The target is a DUF1320 domain-containing protein from Nitrospirota, possibly a single domain of it, and the binder is a nanobody.

Target sequence: MYITATDICAVIKEAAVIELTDDENTGSANVDFVNSAITQSDGVIDSYLATRYKLPLSLVPDVIKSVAVTLTVYNLYQRSSLEIDEKIKRAYTDAVSLLKDISKGAASLGLEERTTTSADLAESNKTTTDRVFTLDKLKGW

Starting nanobody: QVQLVESGGGLVQAGGSLRLSCAASGSLFNVNSMGWYRQAPGKQRELVAAIPPDDEIIYADSVKGRFTLSRDNAKNTVYLQMNSLKPEDTAVYYCNVIAQGNYWGQGTQVTVSS

Backbone model:
Amino acid sequence: MYITATDICAVIKEAAVIELTDDENTGSANVDFVNSAITQSDGVIDSYLATRYKLPLSLVPDVIKSVAVTLTVYNLYQRSSLEIDEKIKRAYTDAVSLLKDISKGAASLGLEERTTTSADLAESNKTTTDRVFTLDKLKGW
Amino acid sequence: QVQLVESGGGLVQAGGSLRLSCAASGSLFNVNSMGWYRQAPGKQRELVAAIPPDDEIIYADSVKGRFTLSRDNAKNTVYLQMNSLKPEDTAVYYCNVIAQGNYWGQGTQVTVSS
Repeated sequence: MYITATDICAVIKEAAVIELTDDENTGSANVDFVNSAITQSDGVIDSYLATRYKLPLSLVPDVIKSVAVTLTVYNLYQRSSLEIDEKIKRAYTDAVSLLKDISKGAASLGLEERTTTSADLAESNKTTTDRVFTLDKLKGW
Repeated sequence: QVQLVESGGGLVQAGGSLRLSCAASGSLFNVNSMGWYRQAPGKQRELVAAIPPDDEIIYADSVKGRFTLSRDNAKNTVYLQMNSLKPEDTAVYYCNVIAQGNYWGQGTQVTVSS
């Protein structure tokens, strides 16, 4: 698990979480639907990371937490009847693109990989800073 | 409630082939990923192959060129064709579908004898 329901509430307003999950009009967010959306996001992230990294990760980078939040918010909108804002769609597309780059070795988390070659070490050593997906692209929503 | 039913496992000699099948019972919607993981005794579960969102099929390096993942969306079924099997492919193989939930099969044993 990369994030918790608390992490979602830190990123989007409680009123939005209620709107996205309160199918029965109880006045409260449905934690089960939030956790289900988180679980979907975890599975997607794991499927990409498992090509290069032992799971679970020894340390979860902030960029992966940002990806998890982004995917989870998208999943919450997709399960609801609400229209998905273009910013949310773009953030989702960018997050998936980063995961693809990580799975192909074009980007690195700076963690121990399953198998390291001289080419992989050179790729990993290019810079962790240059290869880390910045949170600013994800904040735009 | 969605359940995944796996089949096609068994015992095979090295160099042989098996085809695993995984069918979902119940309705799936918001399908994000379908694929296979495996776990050998005393080892962590590892990805074998998956169809992720909006992307080409991903294979573990250890199986590239030998295993082929495919799906039949009309039947909500995912297949893993395993060729040129090696003793190190011996494991319990688990189907995984990420949709409105994250679903796992019960596992099917694949044993490759030398």

Residues are numbered sequentially along each chain, without an antibody numbering scheme. The structures and binding outcomes that follow are all computer predictions, not measurements.

The site is largely helical. At the start, the nanobody's CDR3 lies against target Gln40, Gly43 and Val44, its CDR2 against Val44, Tyr48 and Thr51, and its CDR1 against Gln78. Framework residue Leu47 meets target Ala50. Each mutant is made from, and compared with, the best design so far, called the reference.

## Mutant 1: I98L

The edit I98L in CDR3 comes out far behind in the prediction. In the reference, Ile98 rests against target Gln40, Gly43 and Val44, whereas the mutant cannot be placed reliably on the target. Leucine is the same size as isoleucine but branches one carbon farther out, so this patch probably demands a particular shape as well as hydrophobicity.

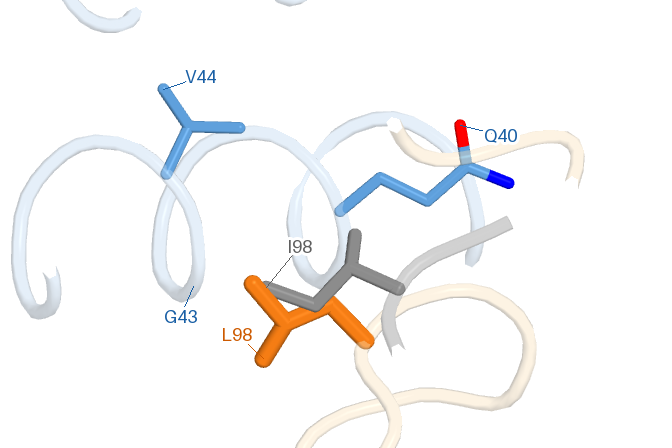
The I98L edit beside target Gln40, Gly43 and Val44, with the old side chain gray, the new one orange and target residues blue. In every panel, a dashed line is a polar contact in that particular model; the text counts only contacts that most of the models share.

## Mutant 2: P53I

With P53I in CDR2, the nanobody is much less likely to bind, by the model. Pro53 nestles against target Val44 and Tyr48, and no dependable binding arrangement emerges with isoleucine. Proline both supplies a compact nonpolar surface and restrains the backbone, and either property may be what is missed.

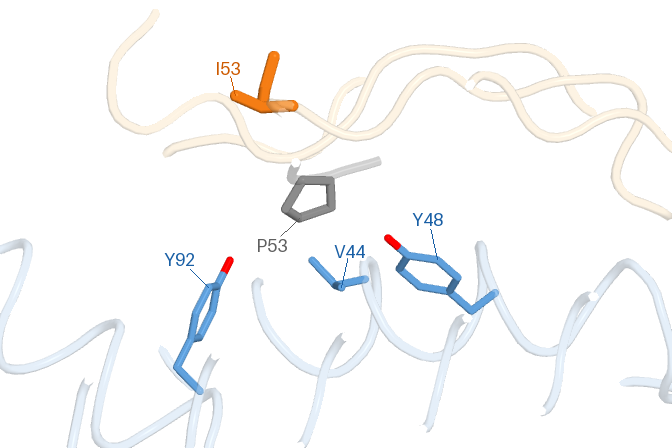
The P53I edit with target Val44, Tyr48 and Tyr92.

## Mutant 3: N32Q

The predicted effect of N32Q, in CDR1, is strongly positive. Asn32 only grazes target Gln40, Val44, Asn75 and Tyr92. Gln32 lies against Val44 and hydrogen-bonds to Asn75, so one extra methylene appears to bring the same amide group within reach of a partner. This mutant becomes the reference.

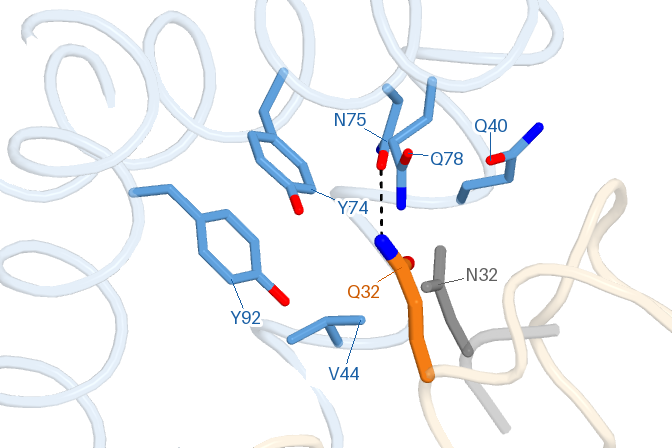
The N32Q edit among target Gln40, Val44, Tyr74, Asn75, Gln78 and Tyr92.

## Mutant 4: Q32N and Q100G

Combining Q32N in CDR1 with Q100G in CDR3 is heavily disfavored by the calculation. Asn32 gives up the bond to target Asn75 and scarcely reaches Val44. Gln100 has a backbone hydrogen bond to target Gln40, but Gly100 holds no lasting contact. In CDR2, Pro53 also loses target Val96, and Asp54 its backbone bond to Tyr48. Undoing the glutamine at 32 could explain the decline by itself, so the cost of Q100G is unknown.

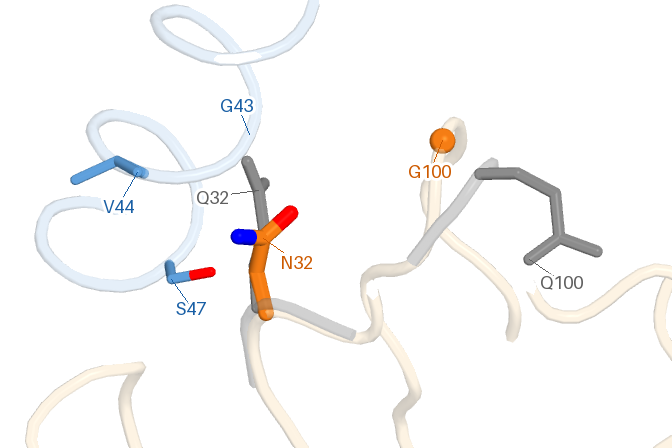
The Q32N and Q100G edits near target Gly43, Val44 and Ser47, with the old binder laid onto the new pose.

## Mutant 5: P53K

P53K is expected to reduce affinity sharply. The reference proline sits against target Val44, Tyr48 and Val96, while lysine merely brushes Tyr74 and Gln78. Its neighbor Asp54 loses its hydrogen bonds to target Tyr48 and its packing against Lys100. Since hydrophobic isoleucine also fares badly here, charge is unlikely to be the whole explanation, and proline's ring may hold the loop in shape.

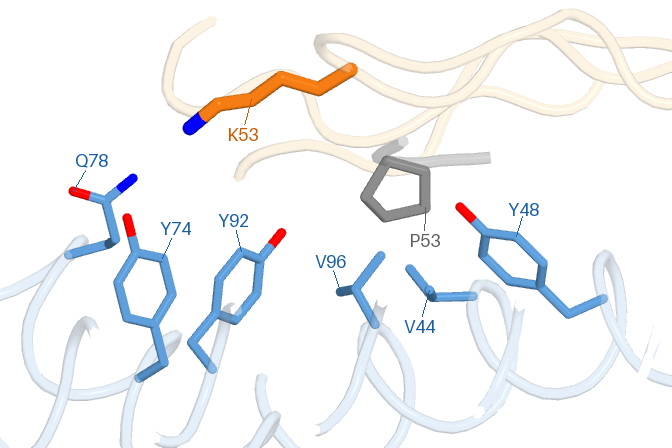
The P53K edit with target Val44, Tyr48, Tyr74, Gln78, Tyr92 and Val96.

## Mutant 6: I58V

The CDR2 edit I58V falls well behind the reference in the prediction. Ile58 touches both Tyr48 and Thr51 of the target, but valine, one carbon smaller, keeps only Thr51. A new contact between binder Asn102 and target Gln40 does not compensate. Position 58 seems to need enough reach to meet the tyrosine.

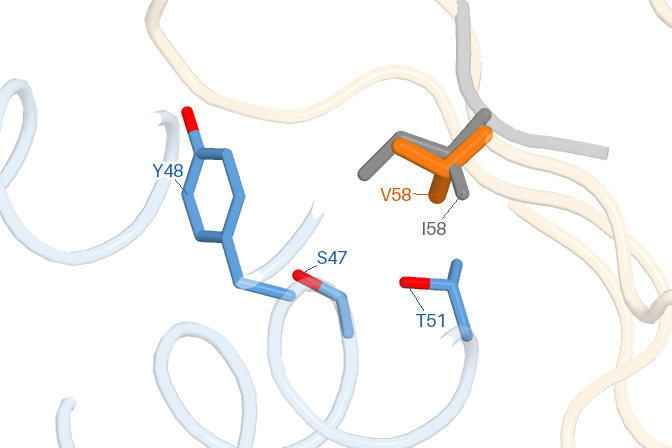
The I58V edit beside target Ser47, Tyr48 and Thr51.

## Mutant 7: D54S and E56P

Together, D54S and E56P in CDR2 have a large negative predicted effect. In the reference, Asp54 hydrogen-bonds to target Tyr48 and forms a salt bridge with Lys100, while Glu56 pairs with Lys100 and Lys104. The mutant yields no trustworthy model of the complex. Losing both negative charges opposite these lysines is a plausible cause, though the new proline could also distort the loop, and the two edits cannot be separated.

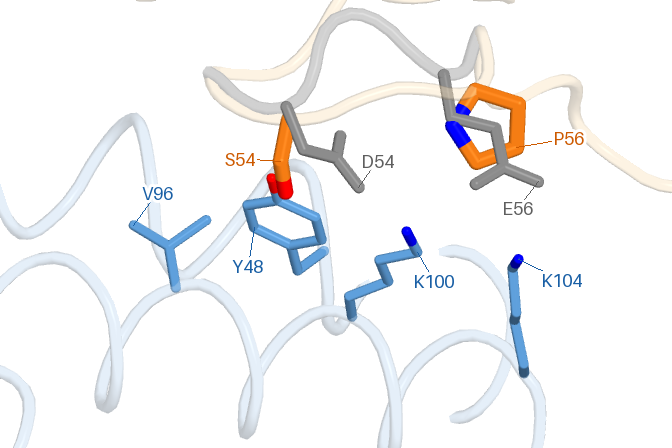
The D54S and E56P edits near target Tyr48, Val96, Lys100 and Lys104, with the mutant laid onto the earlier design's pose.

## Mutant 8: G101N

The calculation strongly disfavors G101N in CDR3. Gly101 makes only glancing contact with target Gln40, Asn101 finds no stable partner, and the nanobody docks differently. So small a contact does not explain the result. Glycine may permit a backbone turn or a close approach that asparagine hinders.

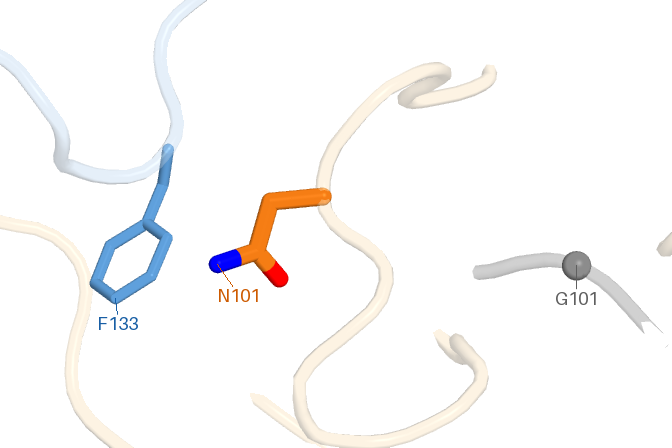
The G101N edit and target Phe133, with the old binder laid onto the new pose.

## Mutant 9: P53W and I58H

A mutant carrying P53W and I58H, both in CDR2, is far less likely to bind, by the model. Pro53 and Ile58 both lean on target Tyr48, and with two aromatic rings in their place the binding mode becomes uncertain. Crowding is a reasonable guess, but neither edit can be blamed individually.

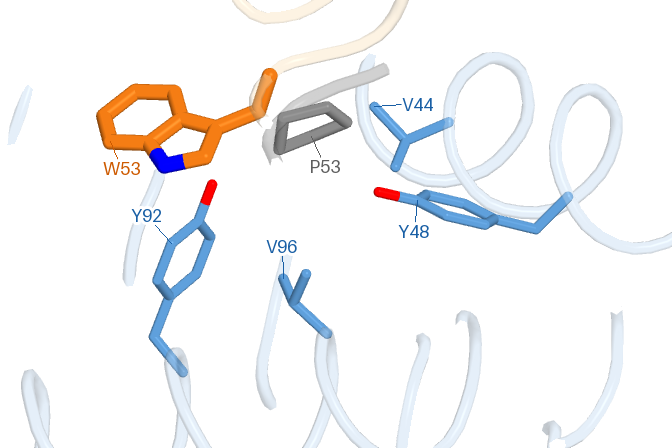
The P53W edit with target Val44, Tyr48, Tyr92 and Val96.

## Mutant 10: D54N

D54N is expected to bring a large drop in affinity. Asn54 retains a hydrogen bond to target Tyr48, but the backbone bond, the packing against Tyr48 and Lys100, and the salt bridge to Lys100 all disappear. Asparagine is nearly the same shape as aspartate, which points to the negative charge as the important feature.

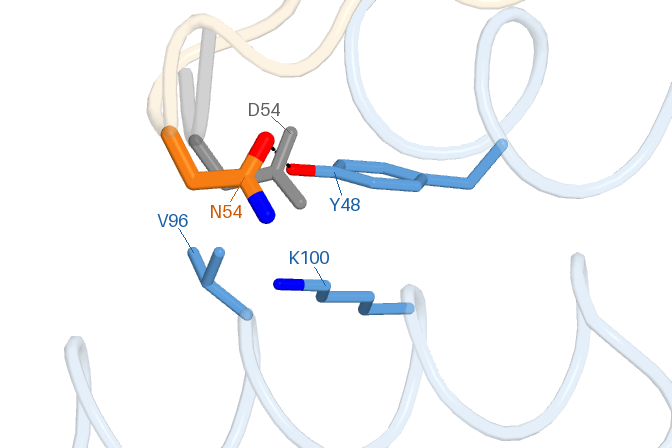
The D54N edit beside target Tyr48, Val96 and Lys100.

## Mutant 11: I58L

I58L comes out ahead in the prediction. Leucine keeps isoleucine's contacts with target Tyr48 and Thr51 and adds Ser47. Branching farther from the backbone apparently lets it cover more of the helix, consistent with the poor showing of the shorter valine. The same swap is disfavored at position 98, so the choice between these isomers depends on the local surface. This mutant is the new reference.

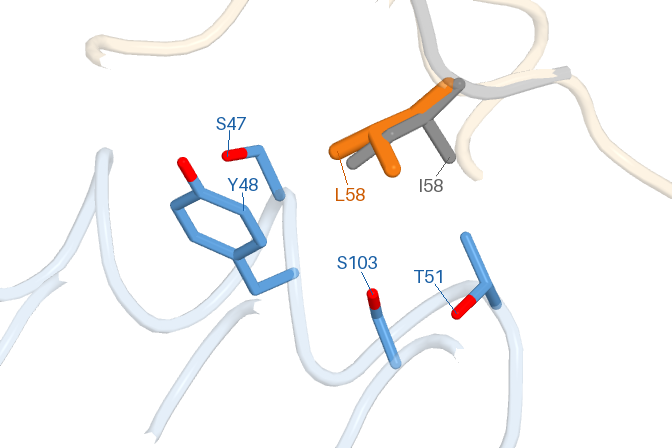
The I58L edit with target Ser47, Tyr48, Thr51 and Ser103.

## Mutant 12: S33G and E56D

For S33G in CDR1 paired with E56D in CDR2, the predicted effect is markedly negative. Asp56 preserves the glutamate's salt bridges to target Lys100 and Lys104, while Gly33 loses the serine's faint contact with Ser47. Elsewhere, binder Asn30, Gln32 and Pro53 lose their packing against target Gln78, Val44 and Val96, respectively. A more flexible CDR1 could account for this, although the pair does not isolate the glycine.

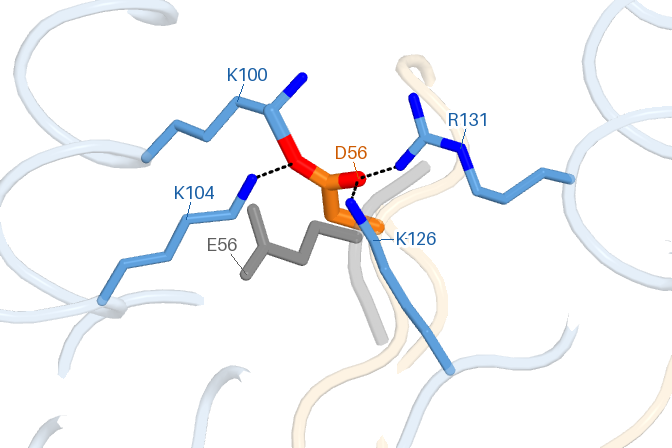
The E56D edit with target Lys100, Lys104, Lys126 and Arg131, the old binder laid onto the new pose.

## Mutant 13: Q32L

Q32L leaves the nanobody much less likely to bind, by the model. Leucine still meets target Val44 but cannot hydrogen-bond to Asn75. Binder Ala99 gains a backbone bond to target Gln40, and binder Asp61 loses contact with target Thr116. With asparagine apparently too short and leucine nonpolar, position 32 seems to need both reach and a polar tip.

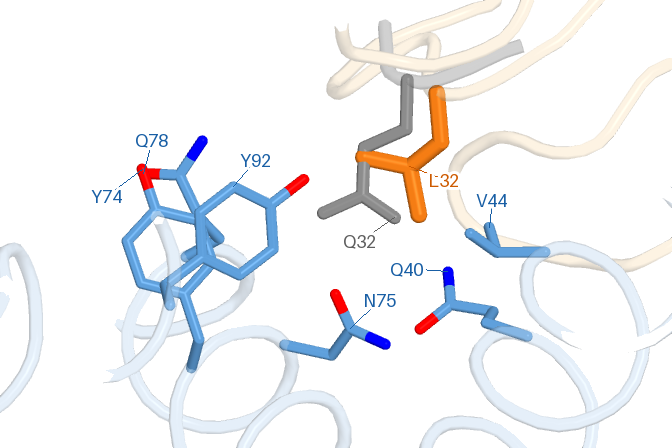
The Q32L edit among target Gln40, Val44, Tyr74, Asn75, Gln78 and Tyr92.

## Mutant 14: E56D and N102H

E56D with N102H, in CDR3, is expected to enhance affinity. Asp56 again keeps both salt bridges. Like the asparagine it replaces, His102 touches target Thr39 and hydrogen-bonds to its backbone, but the larger side chain also lies against Gln40. Binder Gln32 gains a hydrogen bond to target Tyr92.

Neither edit is tested alone, so the credit belongs to the pair, and both pass into the reference. Aspartate can evidently be accommodated at 56, which casts more suspicion on S33G in mutant 12.

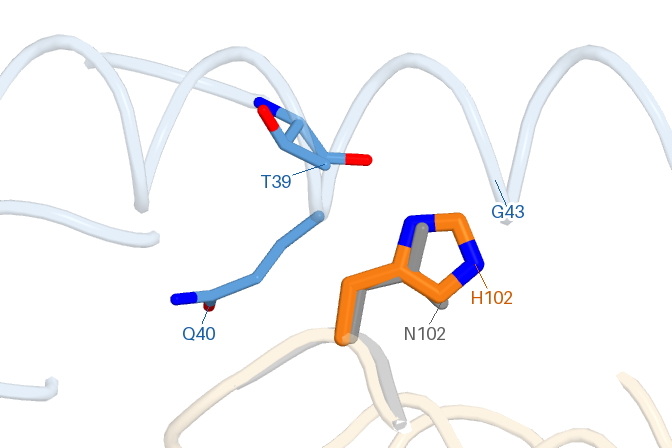
The N102H edit beside target Thr39, Gln40 and Gly43.

## Mutant 15: D56Y

D56Y is strongly disfavored by the calculation. Tyrosine still lies against target Lys100 and Lys104 but forms no salt bridges. Binder Asp54 gains contact with target Val96 while losing its backbone bond to Tyr48. Packing against these lysines appears to be a poor substitute for pairing with their charges.

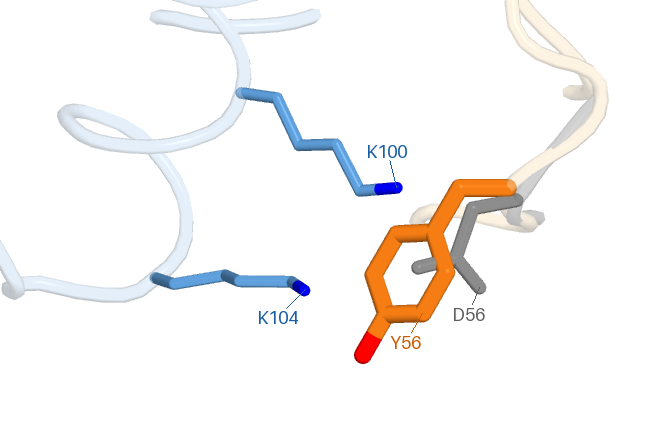
The D56Y edit with target Lys100 and Lys104.

## The resulting design

The best design is mutant 14, which carries N32Q, E56D, I58L and N102H. It comes out far ahead of the starting nanobody in the prediction, and its interface is modelled with confidence.

Final sequence: QVQLVESGGGLVQAGGSLRLSCAASGSLFNVQSMGWYRQAPGKQRELVAAIPPDDDILYADSVKGRFTLSRDNAKNTVYLQMNSLKPEDTAVYYCNVIAQGHYWGQGTQVTVSS

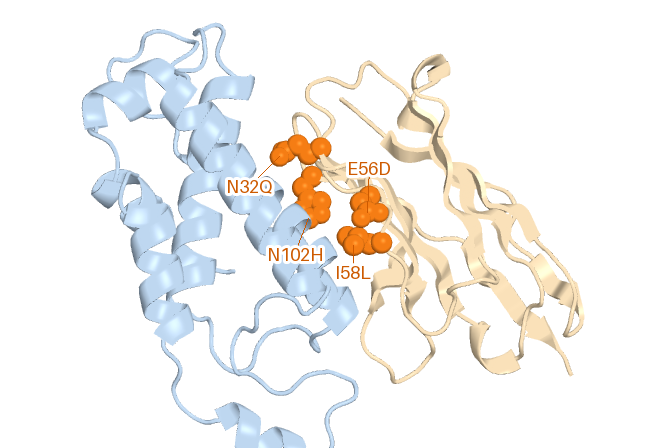
The whole final complex, with the target pale blue, the binder pale orange and side chains that differ from the start as orange spheres.

## What the target wants

The predictions favor closely fitted nonpolar side chains along the target helix that bears Val44 and Tyr48: proline at binder position 53, leucine at 58 and isoleucine at 98. Polar groups flank this core. Glutamine at 32 reaches target Asn75 and Tyr92, and negative charges at 54 and 56 meet the lysines, Lys100 for both and Lys104 for 56. Aspartate suits 54, while either acid forms the bridges at 56. Histidine at 102, favored together with Asp56, covers target Thr39 and Gln40.

The calculations argue against removing either negative charge, shortening 58, making 32 shorter or nonpolar, and replacing Pro53 or Ile98. They also favor keeping Gly101 and, less certainly, Ser33, which contribute little contact but may shape their loops.